Mutating a minibinder against a cyanobacterial glutaredoxin

The target is a glutaredoxin from Cyanophyceae, or possibly one domain of it: MKITVVKKMKADGTLCRKSANVIDDLNRLGLVDQIDEFVVAEEHEPTSQGIALALKHNVDAAPFFIVEEGDSTRVYTTYFLFLKEIFNQEVSEDDEIAEIMAQNPDLSFI

The starting design is a 78-residue minibinder: GKPRPGESPEEFKQRIMRRATAFVKIVSAIALAEARERKRASGGRLFTPEEARAEYARIVGRKMRIAMRFLFPELYDQ

In silico complex, binder last:
């Protein structure tokens, strides 16, 4: 099983907030060593590997998570779902729903 | 989008031109690969020339939107 985390870097060389928060959380959980590869999608750098992966998998936001096992590839765009399914972390249903709603603002009515 | 510290205007212009060329090449190559995979996955069924062009244009459009969101997010903050 190979796990790749695609993180987004701003043009000024700093990580975008969501990507930084995911990396910090993986460190807090002691899971960084289980990530096989961190790949960068860099603003204003079309040759960055992270953009190529986003194009390949039709993903329009970072961070996202690619899990390869044999011939199968799974792509997670929701961090808490990735934690729950890959690392068996207990993730509150409310946190998972909040992340989904943040990714789909059209669904927010209040 | 800005010159780097110590970068001349000529160096900046050349860097922008190389990035634009790379952008077009990357989007085109990945869109072509997806179009070939979709043809293969359809069990070898062939599209008409018009359908094939429309399918490729649709794939390119999606890849362009994704690339622009990653590369120039400031254009999407409204």
């Amino acid at each position: 099983m190979k796990i790749t985390v695609v993180k987004k870097m701003k043009a000024d060389g700093t990580l975008c907030r969501k990507s930084a928060n995911v990396i910090d959380d993986l460190n807090r959980l002691g899971l960084v060593d289980q990530i096989d590869e961190f790949v960068v999608a860099e603003e204003h750098e079309p040759t960055s590997q992270g953009i190529a992966l986003a194009l390949k998998h039709n993903v329009d936001a970072a961070p996202f998570f690619i899990v390869e096992e044999g011939d199968s590839t799974r792509v997670y765009t929701t961090y808490f779902l990735f934690l729950k399914e890959i690392f068996n972390q207990e993730v509150s249903e409310d946190d998972e729903i909040a992340e989904i709603m943040a990714q789909n603002p059209d669904l927010s009515f209040i | 989008g800005k010159p780097r510290p110590g970068e001349s205007p000529e160096e900046f212009k050349q860097r922008i031109m190389r990035r634009a060329t790379a952008f077009v090449k990357i989007v085109s190559a990945i869109a072509l690969a997806e179009a070939r995979e979709r043809k293969r996955a359809s069990g070898g069924r062939l599209f008409t020339p018009e359908e094939a062009r429309a399918e490729y244009a649709r794939i390119v459009g999606r890849k362009m939107r994704i690339a622009m969101r990653f590369l120039f997010p400031e254009l999407y903050d409204q």

Every structure and outcome here is computed, and none has been tested at the bench.

1. Does R19K, in the binder's first helix, hurt or help binding? Result: it is predicted to help, and this variant becomes the working design. Arginine forms a salt bridge with target E45, rests against target H44 and hydrogen-bonds to its backbone. Lysine keeps only the salt bridge, and binder I26 also lets go of target P46. These losses don't explain the gain.

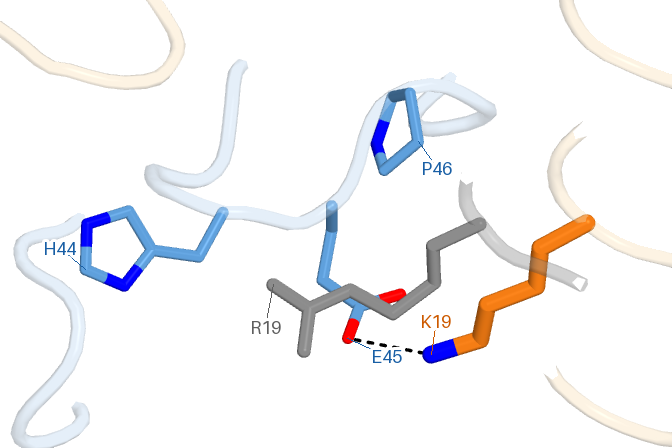
R19K beside target H44, E45 and P46, with the old side chain gray, the new one orange and target residues blue. Dashes in these pictures mark polar contacts in a single prediction; only those that persist from model to model count as bonds in the text.

2. Do K2E and F70Y leave binding intact? Result: yes, predicted binding improves, and both mutations stay. Loop position 2 has no stable contact either way. In the second helix, Y70 fills much the same pocket as phenylalanine, among target A41, I51, A54, D60 and A61, and adds hydrogen bonds to the target backbone at V59 and A61. Its hydroxyl plausibly helps, though the two mutations aren't tested separately.

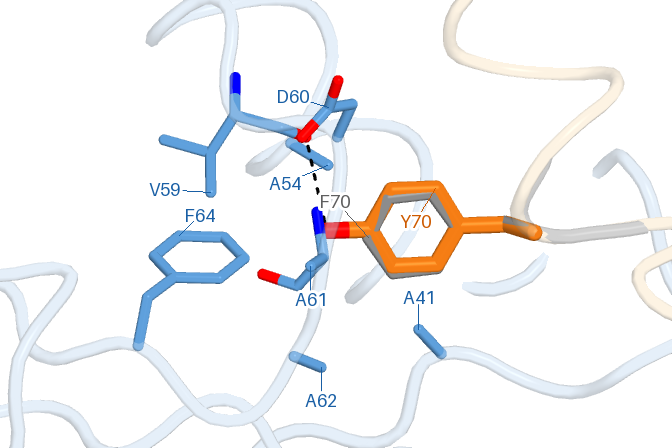
F70Y among target A41, A54, V59, D60, A61, A62 and F64.

3. Would a variant with L75D and Y76D bind better or worse than the working design? Result: better, by prediction, and both carry forward. Neither position, in the binder's tail, holds on to the target before or after. Nearby, binder L71 loses a backbone hydrogen bond to target H44, and binder F72 leaves that histidine. The contacts offer no reason for the improvement.

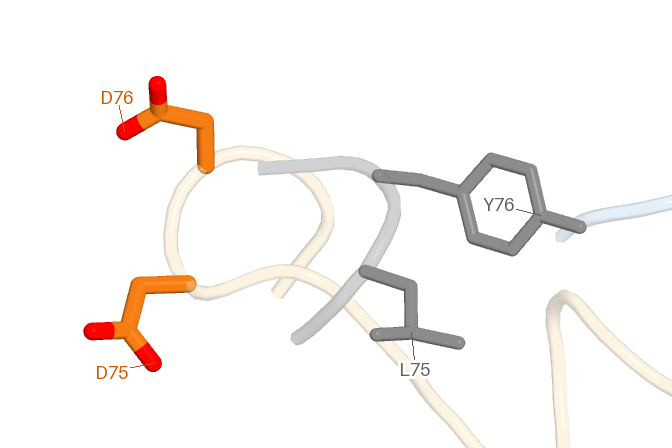
L75D and Y76D, with the old binder overlaid on the new pose and no target residue near enough to draw.

4. Do E34Y and L71M cost us any binding? Result: yes, the predicted loss is large, and neither is kept. In the working design, binder E34 grazes target N58, while binder L71 nestles against target H44, E45, P46 and I51. The variant can't be reliably placed on the target, so there are no new contacts to point to a cause.

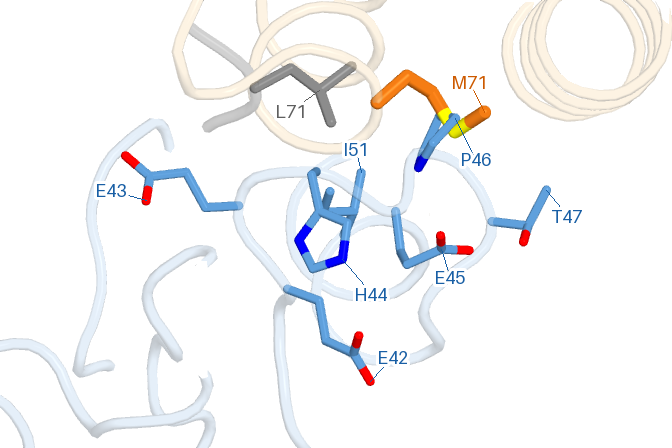
L71M overlaid on the earlier design's pose, near target H44, E45, P46 and I51.

5. Do K13M, A67M and R69K hurt or help? Result: they hurt predicted binding badly, and we drop them. Position 13 stays off the interface. The larger M67 reaches target P46, I51 and L55, while binder F23 loses P46 and binder L71 loses I51. K69 still touches target D60, but without arginine's salt bridge. Crowding by methionine, the missing charge pair, or both could be responsible.

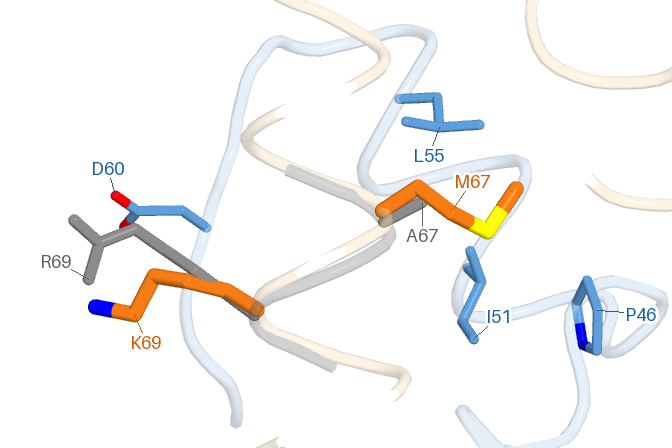
A67M and R69K with target P46, I51, L55 and D60.

6. Do the binder mutations I26E, A41E and G44E leave binding intact? Result: yes, modelled binding improves, and all three join the working design. None of the glutamates makes a lasting contact, and the old one between I26 and target T47 disappears. Binder I30 leaves target A52 and L55, while binder G1, F12 and I16 pick up target E45, H44 and P46, respectively. The benefit may be indirect, through a closer fit to this target loop.

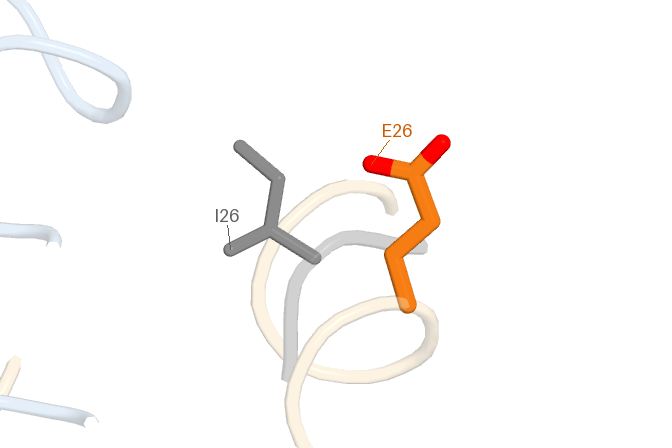
I26E, with the old binder overlaid on the new pose and no target residue near enough to draw.

7. Would a variant with I16M, K19I and F23L bind better or worse? Result: far worse in the prediction, so the working design stands. All three sit in the first helix. M16 loses target P46, and uncharged I19 can't pair with target E45. Where F23 spans target P46, T47, A52 and L55, the smaller leucine reaches only P46. The binder also shifts, perhaps because several supports go at once.

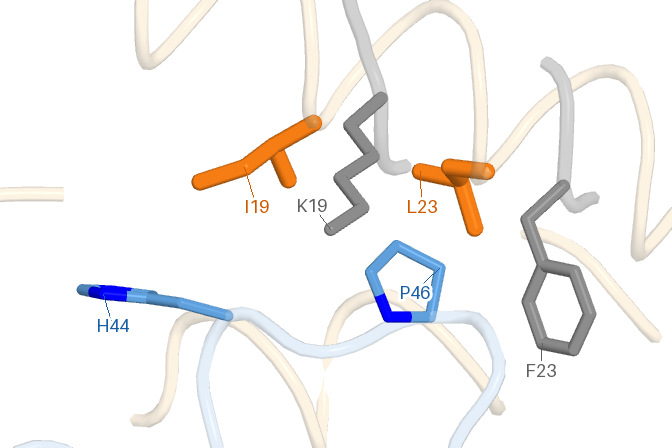
F23L and K19I near target H44 and P46, with the old binder overlaid on the new pose.

8. Do A20F and P73Y cost us anything? Result: yes, computed binding falls sharply, and both are discarded. F20 touches target P46 as alanine does, but binder K19 and F23 lose that proline, and K19's salt bridge to target E45 breaks. The bulky ring may be displacing its neighbours. In the tail, P73's contact with target E43 fades to a light touch from tyrosine, which could also matter.

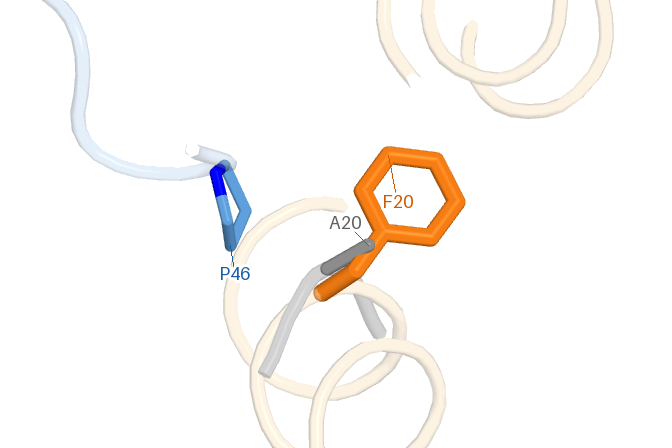
A20F beside target P46.

9. Does I16V hurt or help? Result: neither, as predicted binding is about the same, and we keep I16. Valine holds on to target P46 and adds H44, while binder L71 and F72 gain contacts with the same loop. A slightly smaller branched, nonpolar side chain seems to serve equally well.

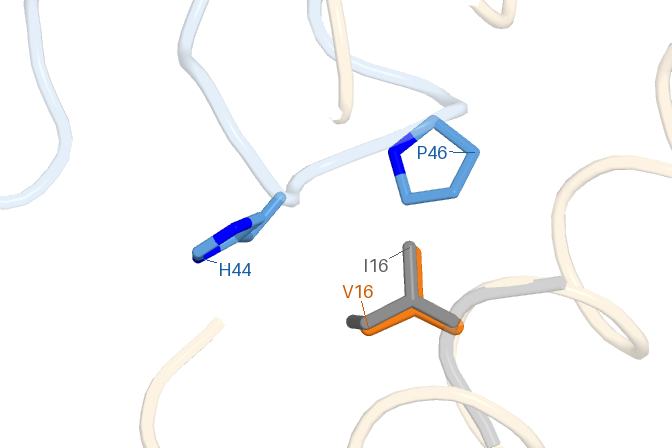
I16V beside target H44 and P46.

10. Do F12A and P73S leave binding intact? Result: no, they are expected to impair it severely, and neither stays. Alanine gives up F12's contact with target H44, and S73 only skims target K8 and E43. Binder I16 and K19 also come off target P46, and binder G1 loses its hydrogen bond to target E45. New contacts around target A54, L55 and N58 apparently can't compensate.

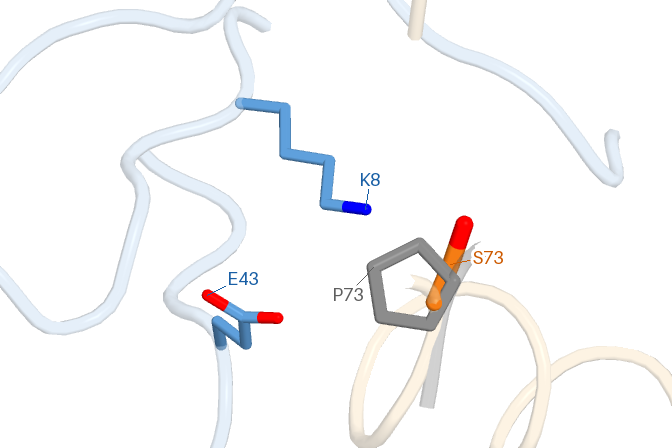
P73S near target K8 and E43.

11. Would a variant with R62E, R69N and L71M, all in the second helix, bind better or worse? Result: about the same by prediction, so the working design is unchanged. E62 loosens the contact with target N58, but N69 hydrogen-bonds to the backbone of target D60, which also gains a salt bridge from binder R65. M71 still covers target H44 and P46, trading I51 for E45. Its tolerance here casts suspicion on E34Y in variant 4, though the surrounding sequence differs.

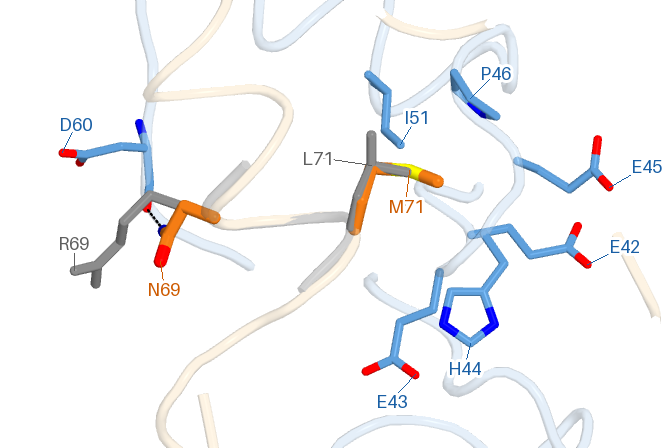
L71M and R69N with target E42 through P46, I51 and D60.

12. Do I16H and K19Y cost us any binding? Result: yes, a great deal in the model, and we leave them behind. Histidine loses I16's contact with target P46, and tyrosine merely brushes target E45 and P46, with no salt bridge. Binder G1, F12 and A20 shed contacts with that loop too. As in variant 7, giving up both a nonpolar contact and a charge pair may loosen it.

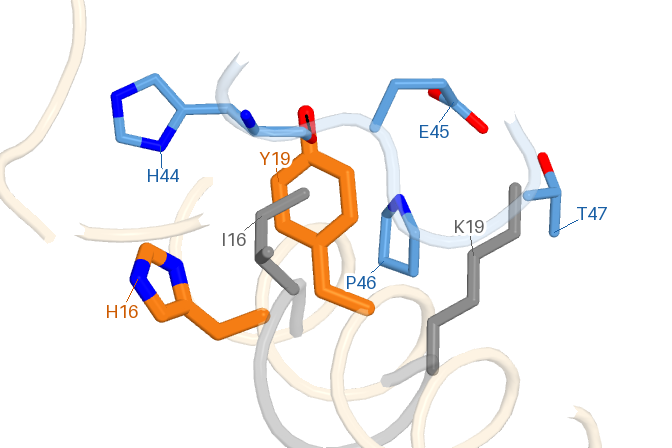
K19Y and I16H with target H44, E45, P46 and T47.

13. Do A20K and R62K hurt or help? Result: they hurt, with a steep predicted drop, and neither is adopted. K62 lies against target N58 as arginine does. K20, however, loses alanine's contact with target P46, and binder F12 and I16 part from target H44 and P46. A long, charged side chain probably fits poorly at position 20, although this pair doesn't isolate it.

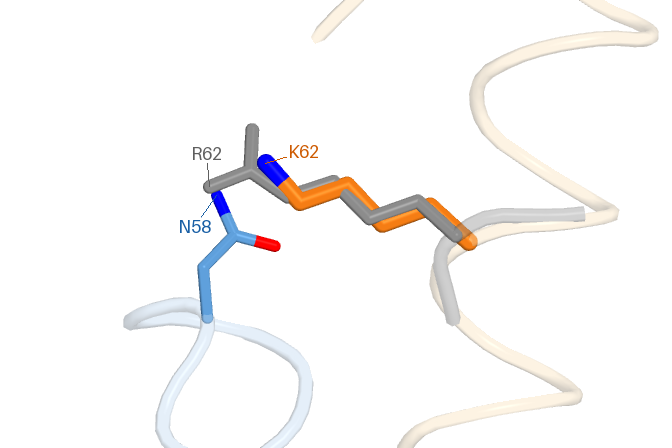
R62K beside target N58.

14. Do I66Y and Y70S leave binding intact? Result: no, predicted binding is far weaker, and both are rejected. In the working design, I66 sits against target L55, N58 and D60, next to Y70's pocket. The variant has no dependable modelled position, so we can only infer that serine is too short to replace the ring and its hydrogen bonds, or that tyrosine is too bulky at 66.

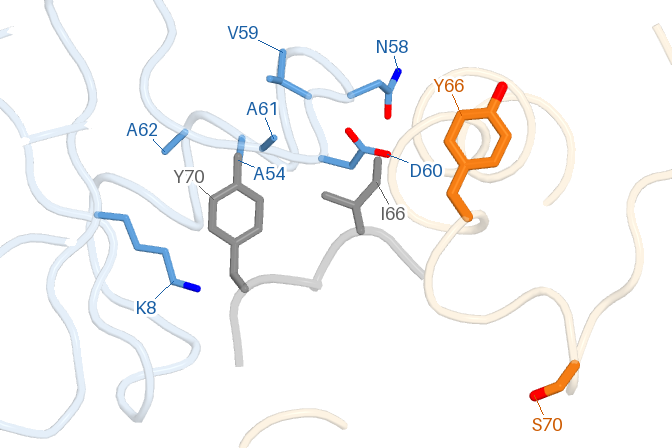
Y70S and I66Y overlaid on the earlier design's pose, near target K8, A54 and N58 through A62.

15. Would a variant with G1H and I66R bind better or worse? Result: much worse, as computed, so we keep neither. The working design's G1 hydrogen-bonds through its backbone to target H44 and E45. Histidine adds bulk there, while arginine brings charge to a position facing the nonpolar target L55. Either might disrupt the fit, but the variant's placement is too uncertain to tell.

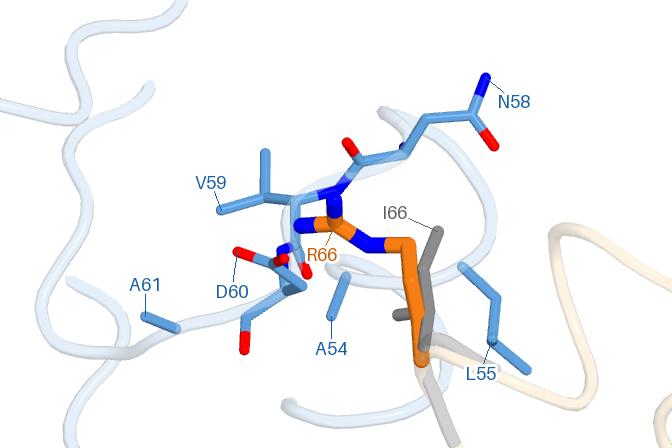
I66R overlaid on the earlier design's pose, near target A54, L55 and N58 through A61.

16. Do V24E and R62P cost us anything? Result: yes, predicted binding suffers heavily, and the working design stays. E24 loses valine's faint contact with target L55, and P62 no longer reaches target N58. Binder K63 and Y70 also lose packing against target L55 and V59, respectively. Since glutamate at 62 is tolerated in variant 11, proline's tendency to distort helices is a likelier cause than the missing arginine. The new charge at 24 may contribute too.

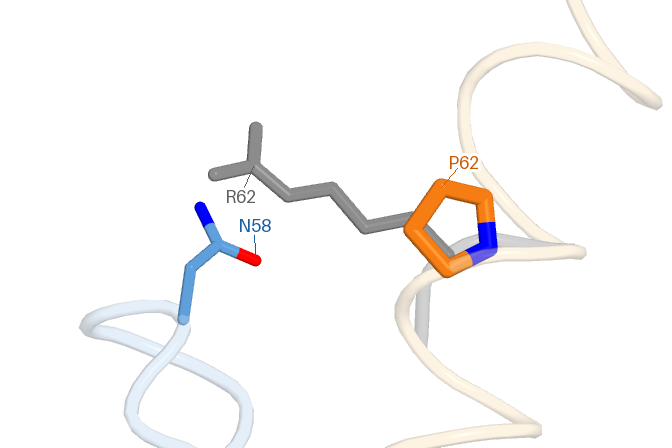
R62P beside target N58.

The best design is variant 6, which carries K2E, R19K, I26E, A41E, G44E, F70Y, L75D and Y76D. It is predicted to bind far better than the start, with a confidently modelled interface.

Its sequence is: GEPRPGESPEEFKQRIMRKATAFVKEVSAIALAEARERKRESGERLFTPEEARAEYARIVGRKMRIAMRYLFPEDDDQ

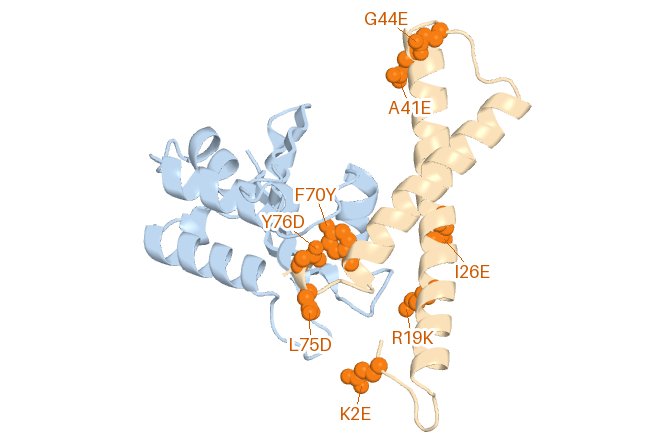
The final complex, with the target pale blue, the binder pale orange and side chains that differ from the start as orange spheres.

So what does this target want? Around its H44–P46 loop, the predictions favor a binder with an aromatic F12, a branched nonpolar residue at 16, a small A20, and lysine at 19 to pair with target E45. A broad F23 ring links target P46 to L55, while leucine or methionine at 71 and the backbone of G1 complete the hold on the loop.

Along target I51–A61, they favor tyrosine at binder position 70, filling the pocket and hydrogen-bonding to the target backbone. Beside it sit a nonpolar I66 and a K63 that hydrogen-bonds to target L55 and N58. Acidic residues away from the interface accompany several gains, though their individual roles are unknown.

The predictions disfavor bulk at binder positions 20 and 67, smaller side chains at 12, 23 and 70, loss of the charge at 19, tyrosine or arginine at 66, replacing P73, and proline at 62 in the second helix. Each of these warnings comes from mutations made in combination, so none is established on its own.